The binder covered a surface of strands and adjoining loops on a CPXCG motif-containing cysteine-rich protein from Gammaproteobacteria, where acidic side chains lay among leucines, a tyrosine and several cysteines. All structures and binding outcomes described here were predicted by computation, and none was measured experimentally.

Target sequence: MSALPEHIIHCPYCNETNEILIEFSEEGETQDYIEDCQVCCQPIHIIVQMDGRGQMEVIAQGEDEV

Starting minibinder, 94 residues: SSSKKLRKYKRLLRKEFRRRHRRIKRMKAKIAAAAKKSKKLEKKLKKRLKKLIKRSKKQLFKILKLMLKHLKKGERREFRRMFNRQMRRYFFNQ

Here is the predicted structure of the unmutated complex.
């Protein structure tokens, strides 16, 4: 049964918490998009990917990070 | 009447709309404060608000597509109607 779990991230600019609804991707597919911080309103780059063990990984970084 | 998954997705979707509405309200408050101090800052924040609204809509449509994939065919029409009502409620004059 699929779910869209809420995930807590920290804004890389202001360190305030943000709750995001995680996009499920097909196994092995990386998703990336921009979420605007609910406090400072700066754009957060969100990367959601599956590692080689099927575990979901969520990364939150600033726009100028690679 | 409704399946357990349909009820869960409706709840999550309503919560997501409220979160994005709150974010827009906060940005509008920042713009109002900036209007008292600097036209340059006000203009910059208005551009950010336009991008924030556009991204919010884009993400909401992505979430809709994802949720529809997990719903039964007979439930999809009802769910789309709810989504459209929420879009009108929160984004009609944005």
């Amino acid at each position: 049964m699929s779910a869209l779990p809420e995930h807590i991230i920290h804004c890389p600019y202001c360190n305030e918490t943000n709750e995001i609804l995680i996009e499920f991707s097909e196994e092995g597919e990386t998703q990336d998009y921009i979420e605007d911080c609910q406090v400072c309103c700066q754009p957060i780059h969100i990367i959601v990917q599956m590692d080689g063990r099927g575990q979901m990984e969520v990364i939150a970084q600033g726009e100028d990070e690679v | 009447s409704s399946s357990k998954k349909l009820r869960k997705y409706k709840r999550l979707l309503r919560k997501e709309f409220r979160r994005r509405h709150r974010r827009i309200k906060r940005m509008k408050a920042k713009i109002a404060a900036a209007a008292k101090k600097s036209k340059k800052l006000e203009k910059k924040l208005k551009k950010r608000l336009k991008k924030l609204i556009k991204r919010s809509k884009k993400q909401l449509f992505k979430i809709l597509k994802l949720m529809l994939k997990h719903l039964k065919k007979g439930e999809r029409r009802e769910f789309r109607r709810m989504f459209n009502r929420q879009m009108r409620r929160y984004f009609f004059n944005q």

Two binder helices formed the interface. The first presented mostly basic side chains to target Glu6, Glu19 and the stretch from Glu35 to Cys41. The second ran from target Asp36 past Tyr33 and Leu21 to Leu4. Each design was made from the best one so far, the incumbent, and compared with it.

The substitution p.Glu16Asn was predicted to bind far more weakly than the starting design. In the first helix, Glu16 had rested against target Leu21, close to the like charge of target Glu35. Asparagine removed that charge, but the binder could no longer be placed reliably. The packing of the longer side chain may have mattered more than any repulsion.

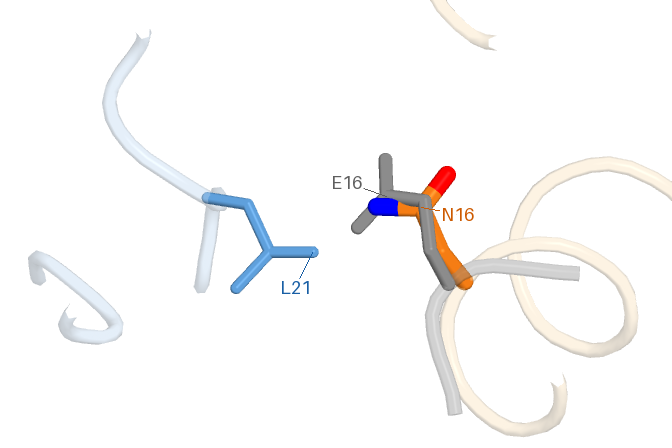
Close-up of p.Glu16Asn, with the old side chain in gray, the new one in orange and target Leu21 in blue. Throughout, dashed lines are the polar contacts of just the one model drawn; a bond that most other predictions lack is treated as absent in the text.

For p.Arg19Ile/p.Leu52Pro, predicted affinity was much lower, and no dependable complex emerged. Arg19 had formed salt bridges with target Glu6 and Glu19, while Leu52 in the second helix had lain against target Asp36. Isoleucine cannot pair with a carboxylate and proline tends to break helices, so either change could have been responsible.

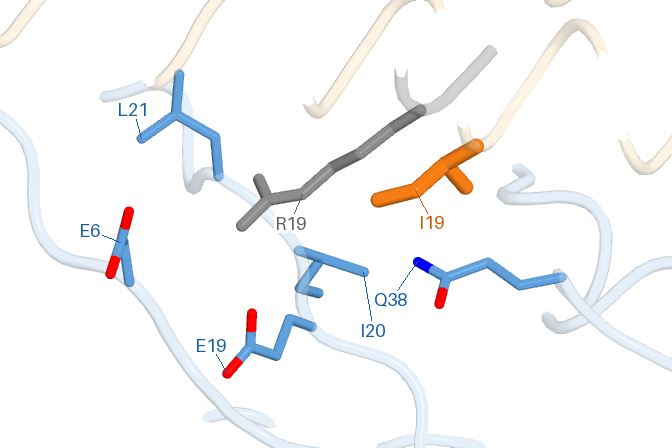
The p.Arg19Ile site with target Glu6, Glu19, Leu21 and Gln38.

The design p.Leu12Thr/p.Ile63Arg was expected to be a much weaker binder. Leu12 and Ile63, one from each helix, had both touched target Leu21. A small polar residue and a long charged one plausibly made poor partners for that leucine, although the new binding geometry was too uncertain to show this.

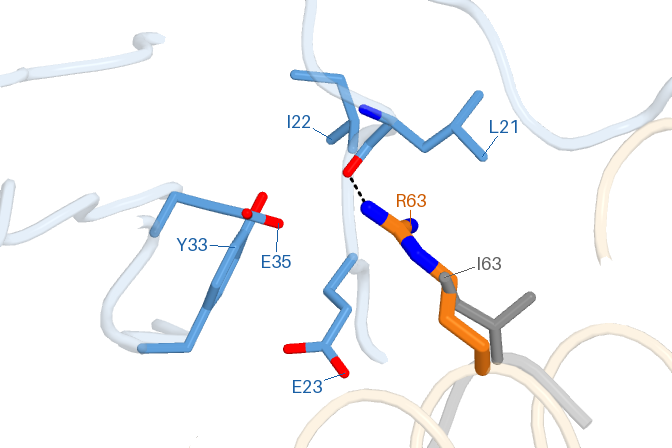
The p.Ile63Arg site with target Leu21, Glu23, Tyr33 and Glu35.

With p.Tyr9Gln/p.Arg26Gln, predicted affinity fell sharply. In the first helix, Tyr9 had only grazed target Ser2, whereas Arg26 had donated a hydrogen bond to the backbone of target Gln38. The variant had no well-defined placement, and the loss could not be assigned to either substitution.

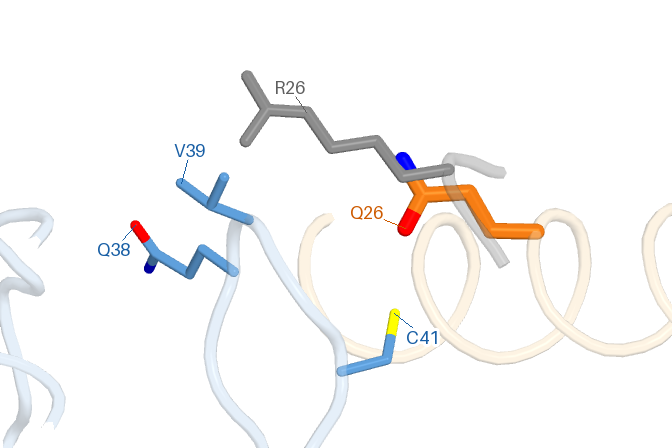
View of p.Arg26Gln beside target Gln38, Val39 and Cys41.

The pair p.Arg19Leu/p.Leu66Ile was predicted to bind much more weakly. It removed the charge through which Arg19 engaged target Glu6 and Glu19, and reshaped the second-helix side chain lying against target Leu4 and Glu23. The lost salt bridges were a plausible cause, but the changes were not separated here and no trustworthy arrangement was obtained.

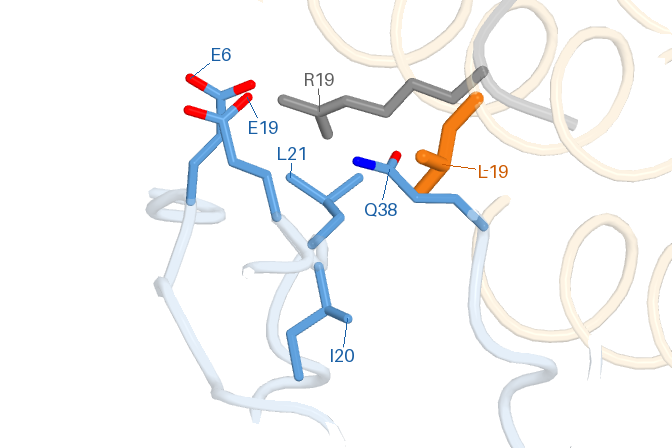
The p.Arg19Leu variant laid onto the earlier design's pose, with target Glu6, Glu19 and Gln38.

Predicted affinity for p.Arg20Tyr/p.Leu66Met was lower than for the incumbent. Tyrosine could not reproduce the salt bridge from first-helix Arg20 to target Glu35, and methionine put a more flexible chain where Leu66 had met target Leu4 and Glu23. With the docking uncertain, their separate effects remained unknown.

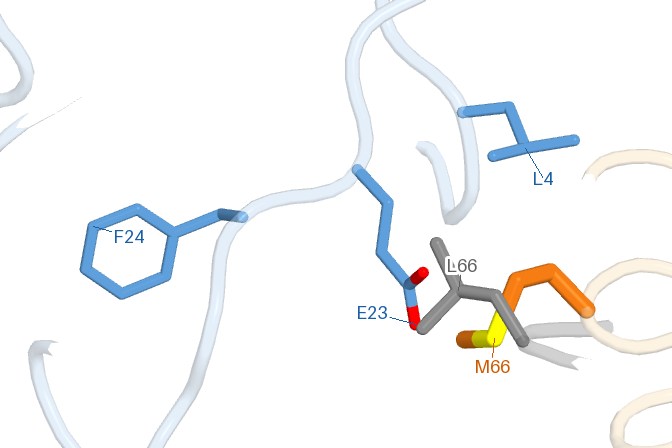
View of p.Leu66Met beside target Leu4, Glu23 and Phe24.

Made alone, p.Arg19Met was expected to give a far weaker binder. Methionine kept much of arginine's length but had no charge to offer target Glu6 and Glu19, and the complex became ill-defined. This suggested that the starting interface, at least, depended on those salt bridges. The starting design remained the incumbent.

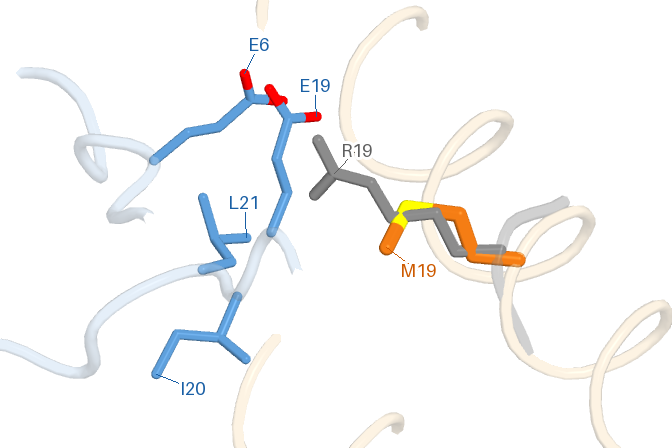
The p.Arg19Met site with target Glu6, Glu19, Ile20 and Leu21.

The design p.Gln59Arg was predicted to bind more tightly and became the incumbent. In the second helix, Gln59 had simply leaned on target Tyr33. Arginine kept that contact, hydrogen-bonded to Tyr33 and to the backbone of target Leu21, and formed a salt bridge with target Glu23. Its reach and positive charge appeared to suit this acidic surface. Elsewhere, binder Lys62 paired with target Glu23, while binder Arg19 and Arg23 gained hydrogen bonds to the target's Glu19 backbone and Asn18, respectively.

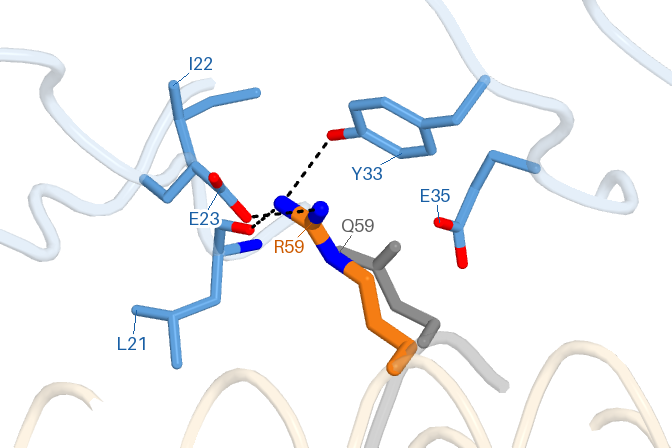
Close-up of p.Gln59Arg with target Leu21, Glu23, Tyr33 and Glu35.

On this background, p.Ile63Arg greatly lowered predicted affinity. In the incumbent, Ile63 had sat against target Leu4, and with arginine there was no credible bound arrangement. As in the earlier design containing this substitution, a charged group was probably ill suited to a position facing the target's leucines.

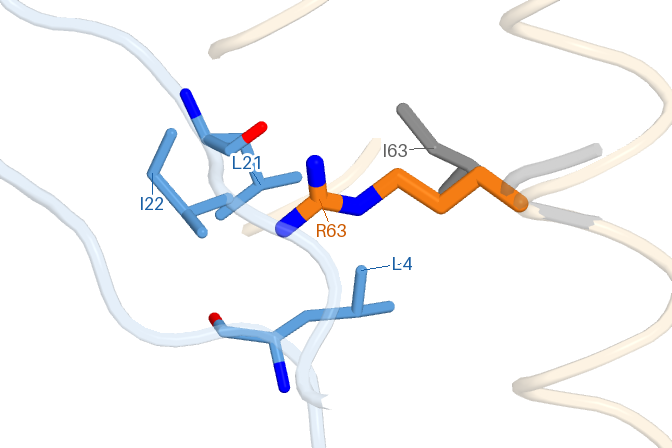
The p.Ile63Arg variant superimposed on the earlier design's pose, with target Leu4, Leu21 and Ile22.

The substitution p.Arg59Ile was predicted to weaken binding greatly, and it left the binder's position unresolved. Isoleucine could supply neither the hydrogen bonds to target Leu21 and Tyr33 nor the salt bridge to target Glu23. Together with the glutamine comparison, this implied a preference for a long hydrogen-bond donor over a compact hydrophobic residue.

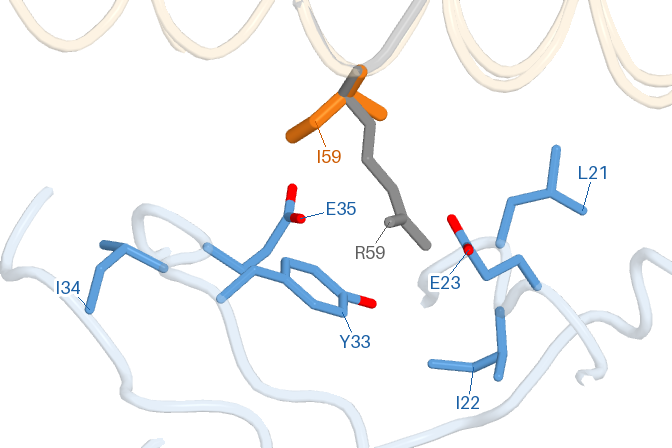
The p.Arg59Ile variant laid onto the earlier design's pose, with target Leu21, Glu23 and Tyr33.

The design p.Arg19His/p.Lys62Gly was expected to be a weaker binder. His19 scarcely reached target Glu19 and Gly62 hardly met target Glu23, so the salt bridges at both positions disappeared. Binder Arg59 gave up its hydrogen bond to target Tyr33 and paired with target Glu35, which binder Arg23 released. Poorer charge complementarity may have contributed, as may glycine's tendency to loosen a helix.

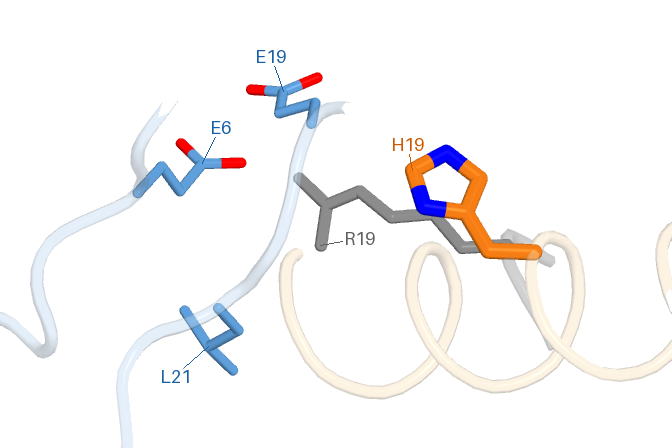
View of p.Arg19His beside target Glu6, Glu19 and Leu21.

With p.Arg23Lys/p.Leu52Met, predicted affinity was far higher, and both substitutions were carried forward. In the first helix, Lys23 retained the salt bridge to target Glu35 and the hydrogen bond to the backbone of target Asp36. It lost the bond to target Asn18 but added Cys37 to its packing against Asp36 and Gln38. Met52 still touched target Asp36 and now reached Cys41. In addition, the backbone of binder Arg19 bonded to target Gln38, and binder Arg26 met target Val39. The two unbranched chains may have fitted the cysteine-bearing segment more closely, but neither could be credited alone.

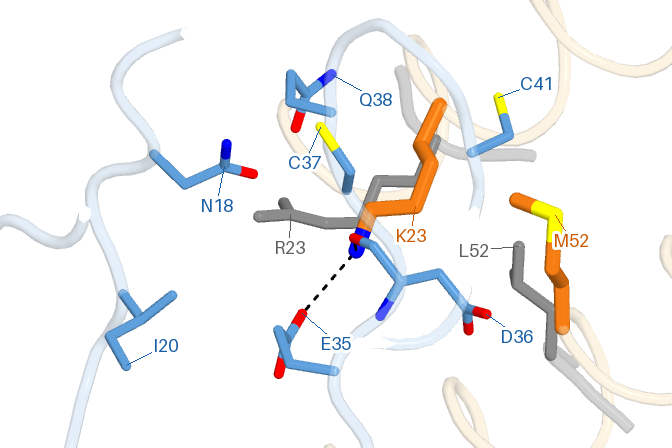
Close-up of p.Arg23Lys/p.Leu52Met with target Asn18, Glu35, Asp36, Cys37, Gln38 and Cys41.

The combination p.Lys23Arg/p.Met67Arg was predicted to bind far more weakly. The restored Arg23 kept its polar links to target Glu35 and Asp36 but no longer packed against Asp36 or Cys37. In the second helix, residue 67 left target Leu4 for a salt bridge with target Glu23, while binder Lys62 lost its own bridge to Glu23 and binder Leu66 lost contact with Leu4. Uncovering that leucine may have been costly, although the reversion at position 23 could also have contributed.

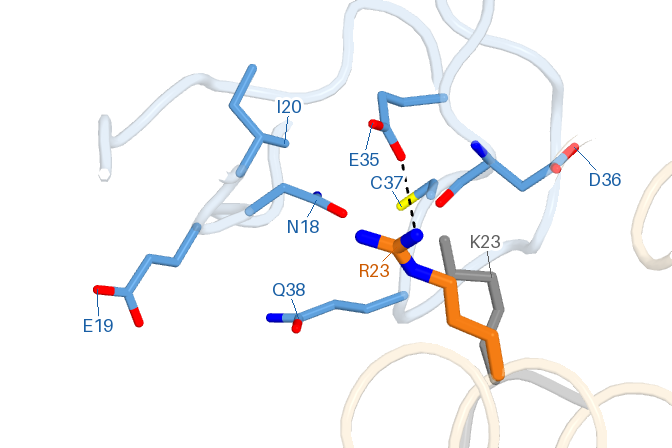
The p.Lys23Arg site with target Glu35, Asp36, Cys37 and Gln38.

For p.Arg55Ile, predicted affinity was much lower. From the second helix, Arg55 had lain along target Ile34 and formed a salt bridge with target Asp36. Isoleucine offered only hydrophobic surface and yielded no convincing complex, suggesting that arginine's charge or reach was needed.

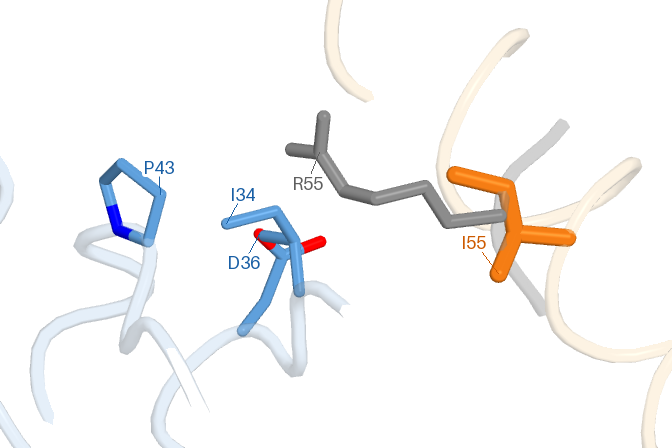
View of p.Arg55Ile beside target Ile34, Asp36 and Pro43.

The substitution p.Arg48Lys left predicted affinity about the same and was not retained. Arg48, in the second helix, had only brushed target Cys40, Cys41 and Gln42, and lysine made no persistent contact. Binder Lys23 also slipped off target Cys37, so neither that contact nor arginine at this peripheral position seemed essential.

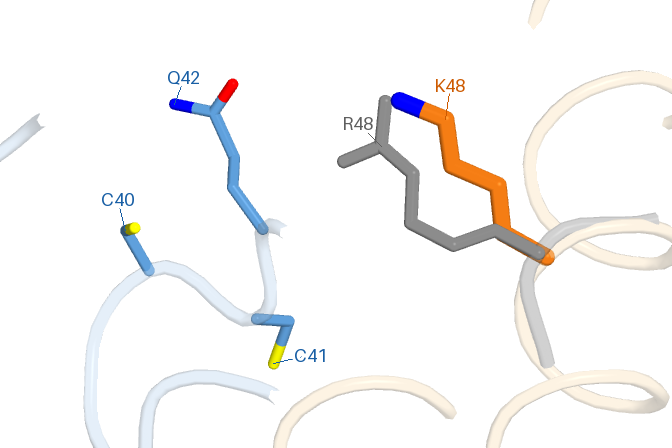
The p.Arg48Lys site with target Cys40, Cys41 and Gln42.

On its own, p.Leu66Ile was expected to give a stronger binder, and this design became the incumbent. Isoleucine lay against target Leu4 and Glu23 just as leucine had, so the contacts did not explain the gain. Its earlier appearance in a design of much lower predicted affinity may have reflected the accompanying p.Arg19Leu or the different background.

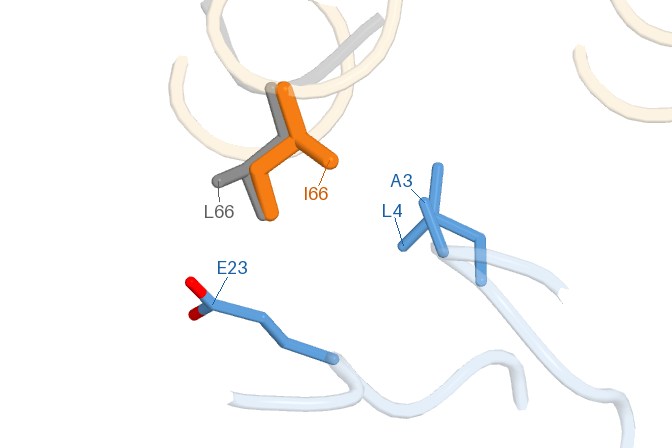
Close-up of p.Leu66Ile with target Ala3, Leu4 and Glu23.

The design p.Arg19Leu was predicted to bind about as tightly as the incumbent, which was kept. Leucine lost the salt bridges to target Glu6 and Glu19 and the hydrogen bond to the Glu19 backbone. It preserved the bond from its own backbone to target Gln38 and nestled against that residue, while binder Leu12 gained contact with target Leu21. The substitutions accumulated elsewhere had perhaps made the interface less dependent on a charge at position 19.

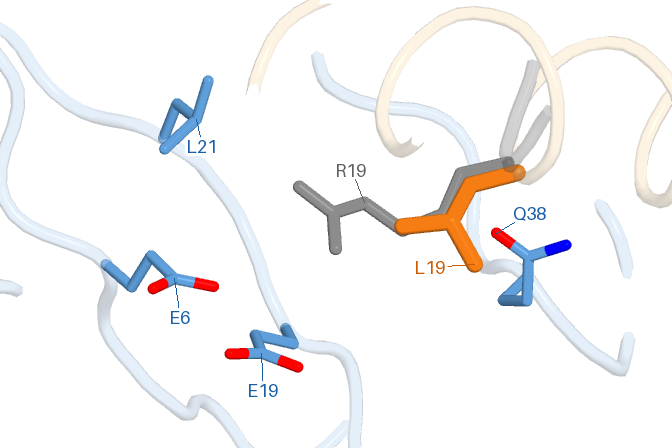
View of p.Arg19Leu beside target Glu6, Glu19, Leu21 and Gln38.

With p.Arg26Val, predicted affinity was essentially unchanged, and the incumbent stood. Valine still touched target Cys41 but gave up the contact with Val39 and the hydrogen bond to the Gln38 backbone. Binder Arg19 also lost its bond to target Gln38, and binder Lys30 its contact with target Cys41. These interactions appeared dispensable in this background, which need not have been true when p.Arg26Gln was tried in the starting design.

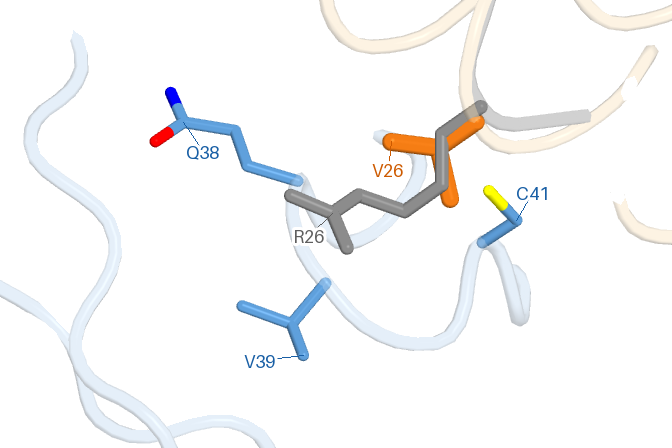
The p.Arg26Val site with target Gln38, Val39 and Cys41.

The best design overall carried p.Arg23Lys/p.Leu52Met/p.Gln59Arg/p.Leu66Ile. It was predicted to bind far more tightly than the starting design, and its interface was modelled with confidence.

Final sequence: SSSKKLRKYKRLLRKEFRRRHRKIKRMKAKIAAAAKKSKKLEKKLKKRLKKMIKRSKKRLFKILKIMLKHLKKGERREFRRMFNRQMRRYFFNQ

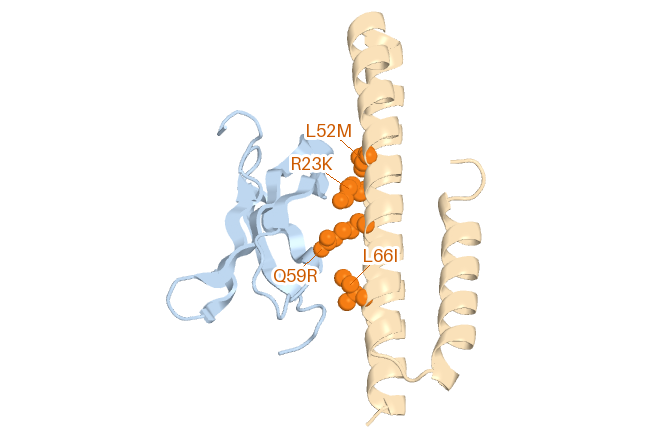
The whole final complex, with the target in pale blue, the binder in pale orange and the side chains that differ from the start as orange spheres.

Taken together, the predictions favored a binder that met the target's acidic groups with long basic side chains and covered its leucines with hydrophobic ones. Single substitutions supported arginine at binder position 55, facing target Ile34 and Asp36, and at 59, bonding to target Tyr33 and the Leu21 backbone. In the final complex, the salt bridge to target Glu23 came from binder Lys62. Isoleucine was favored over arginine at 63 and over leucine at 66, and with Met67 these residues covered target Leu21 and Leu4. Binder Lys23 and Met52 were favored as a pair against the target segment from Glu35 to Cys41.

The predictions argued against putting a charge at binder position 63, replacing Arg55 or Arg59 with isoleucine, or shortening Glu16 to asparagine, despite its acidic neighbor. Arginine at 67, proline at 52 and glycine at 62 were disfavored only in combination with other changes. Position 48 accepted lysine, and positions 19 and 26 tolerated leucine and valine, respectively, in the improved interface, although removing Arg19 from the starting design had come at a large predicted cost.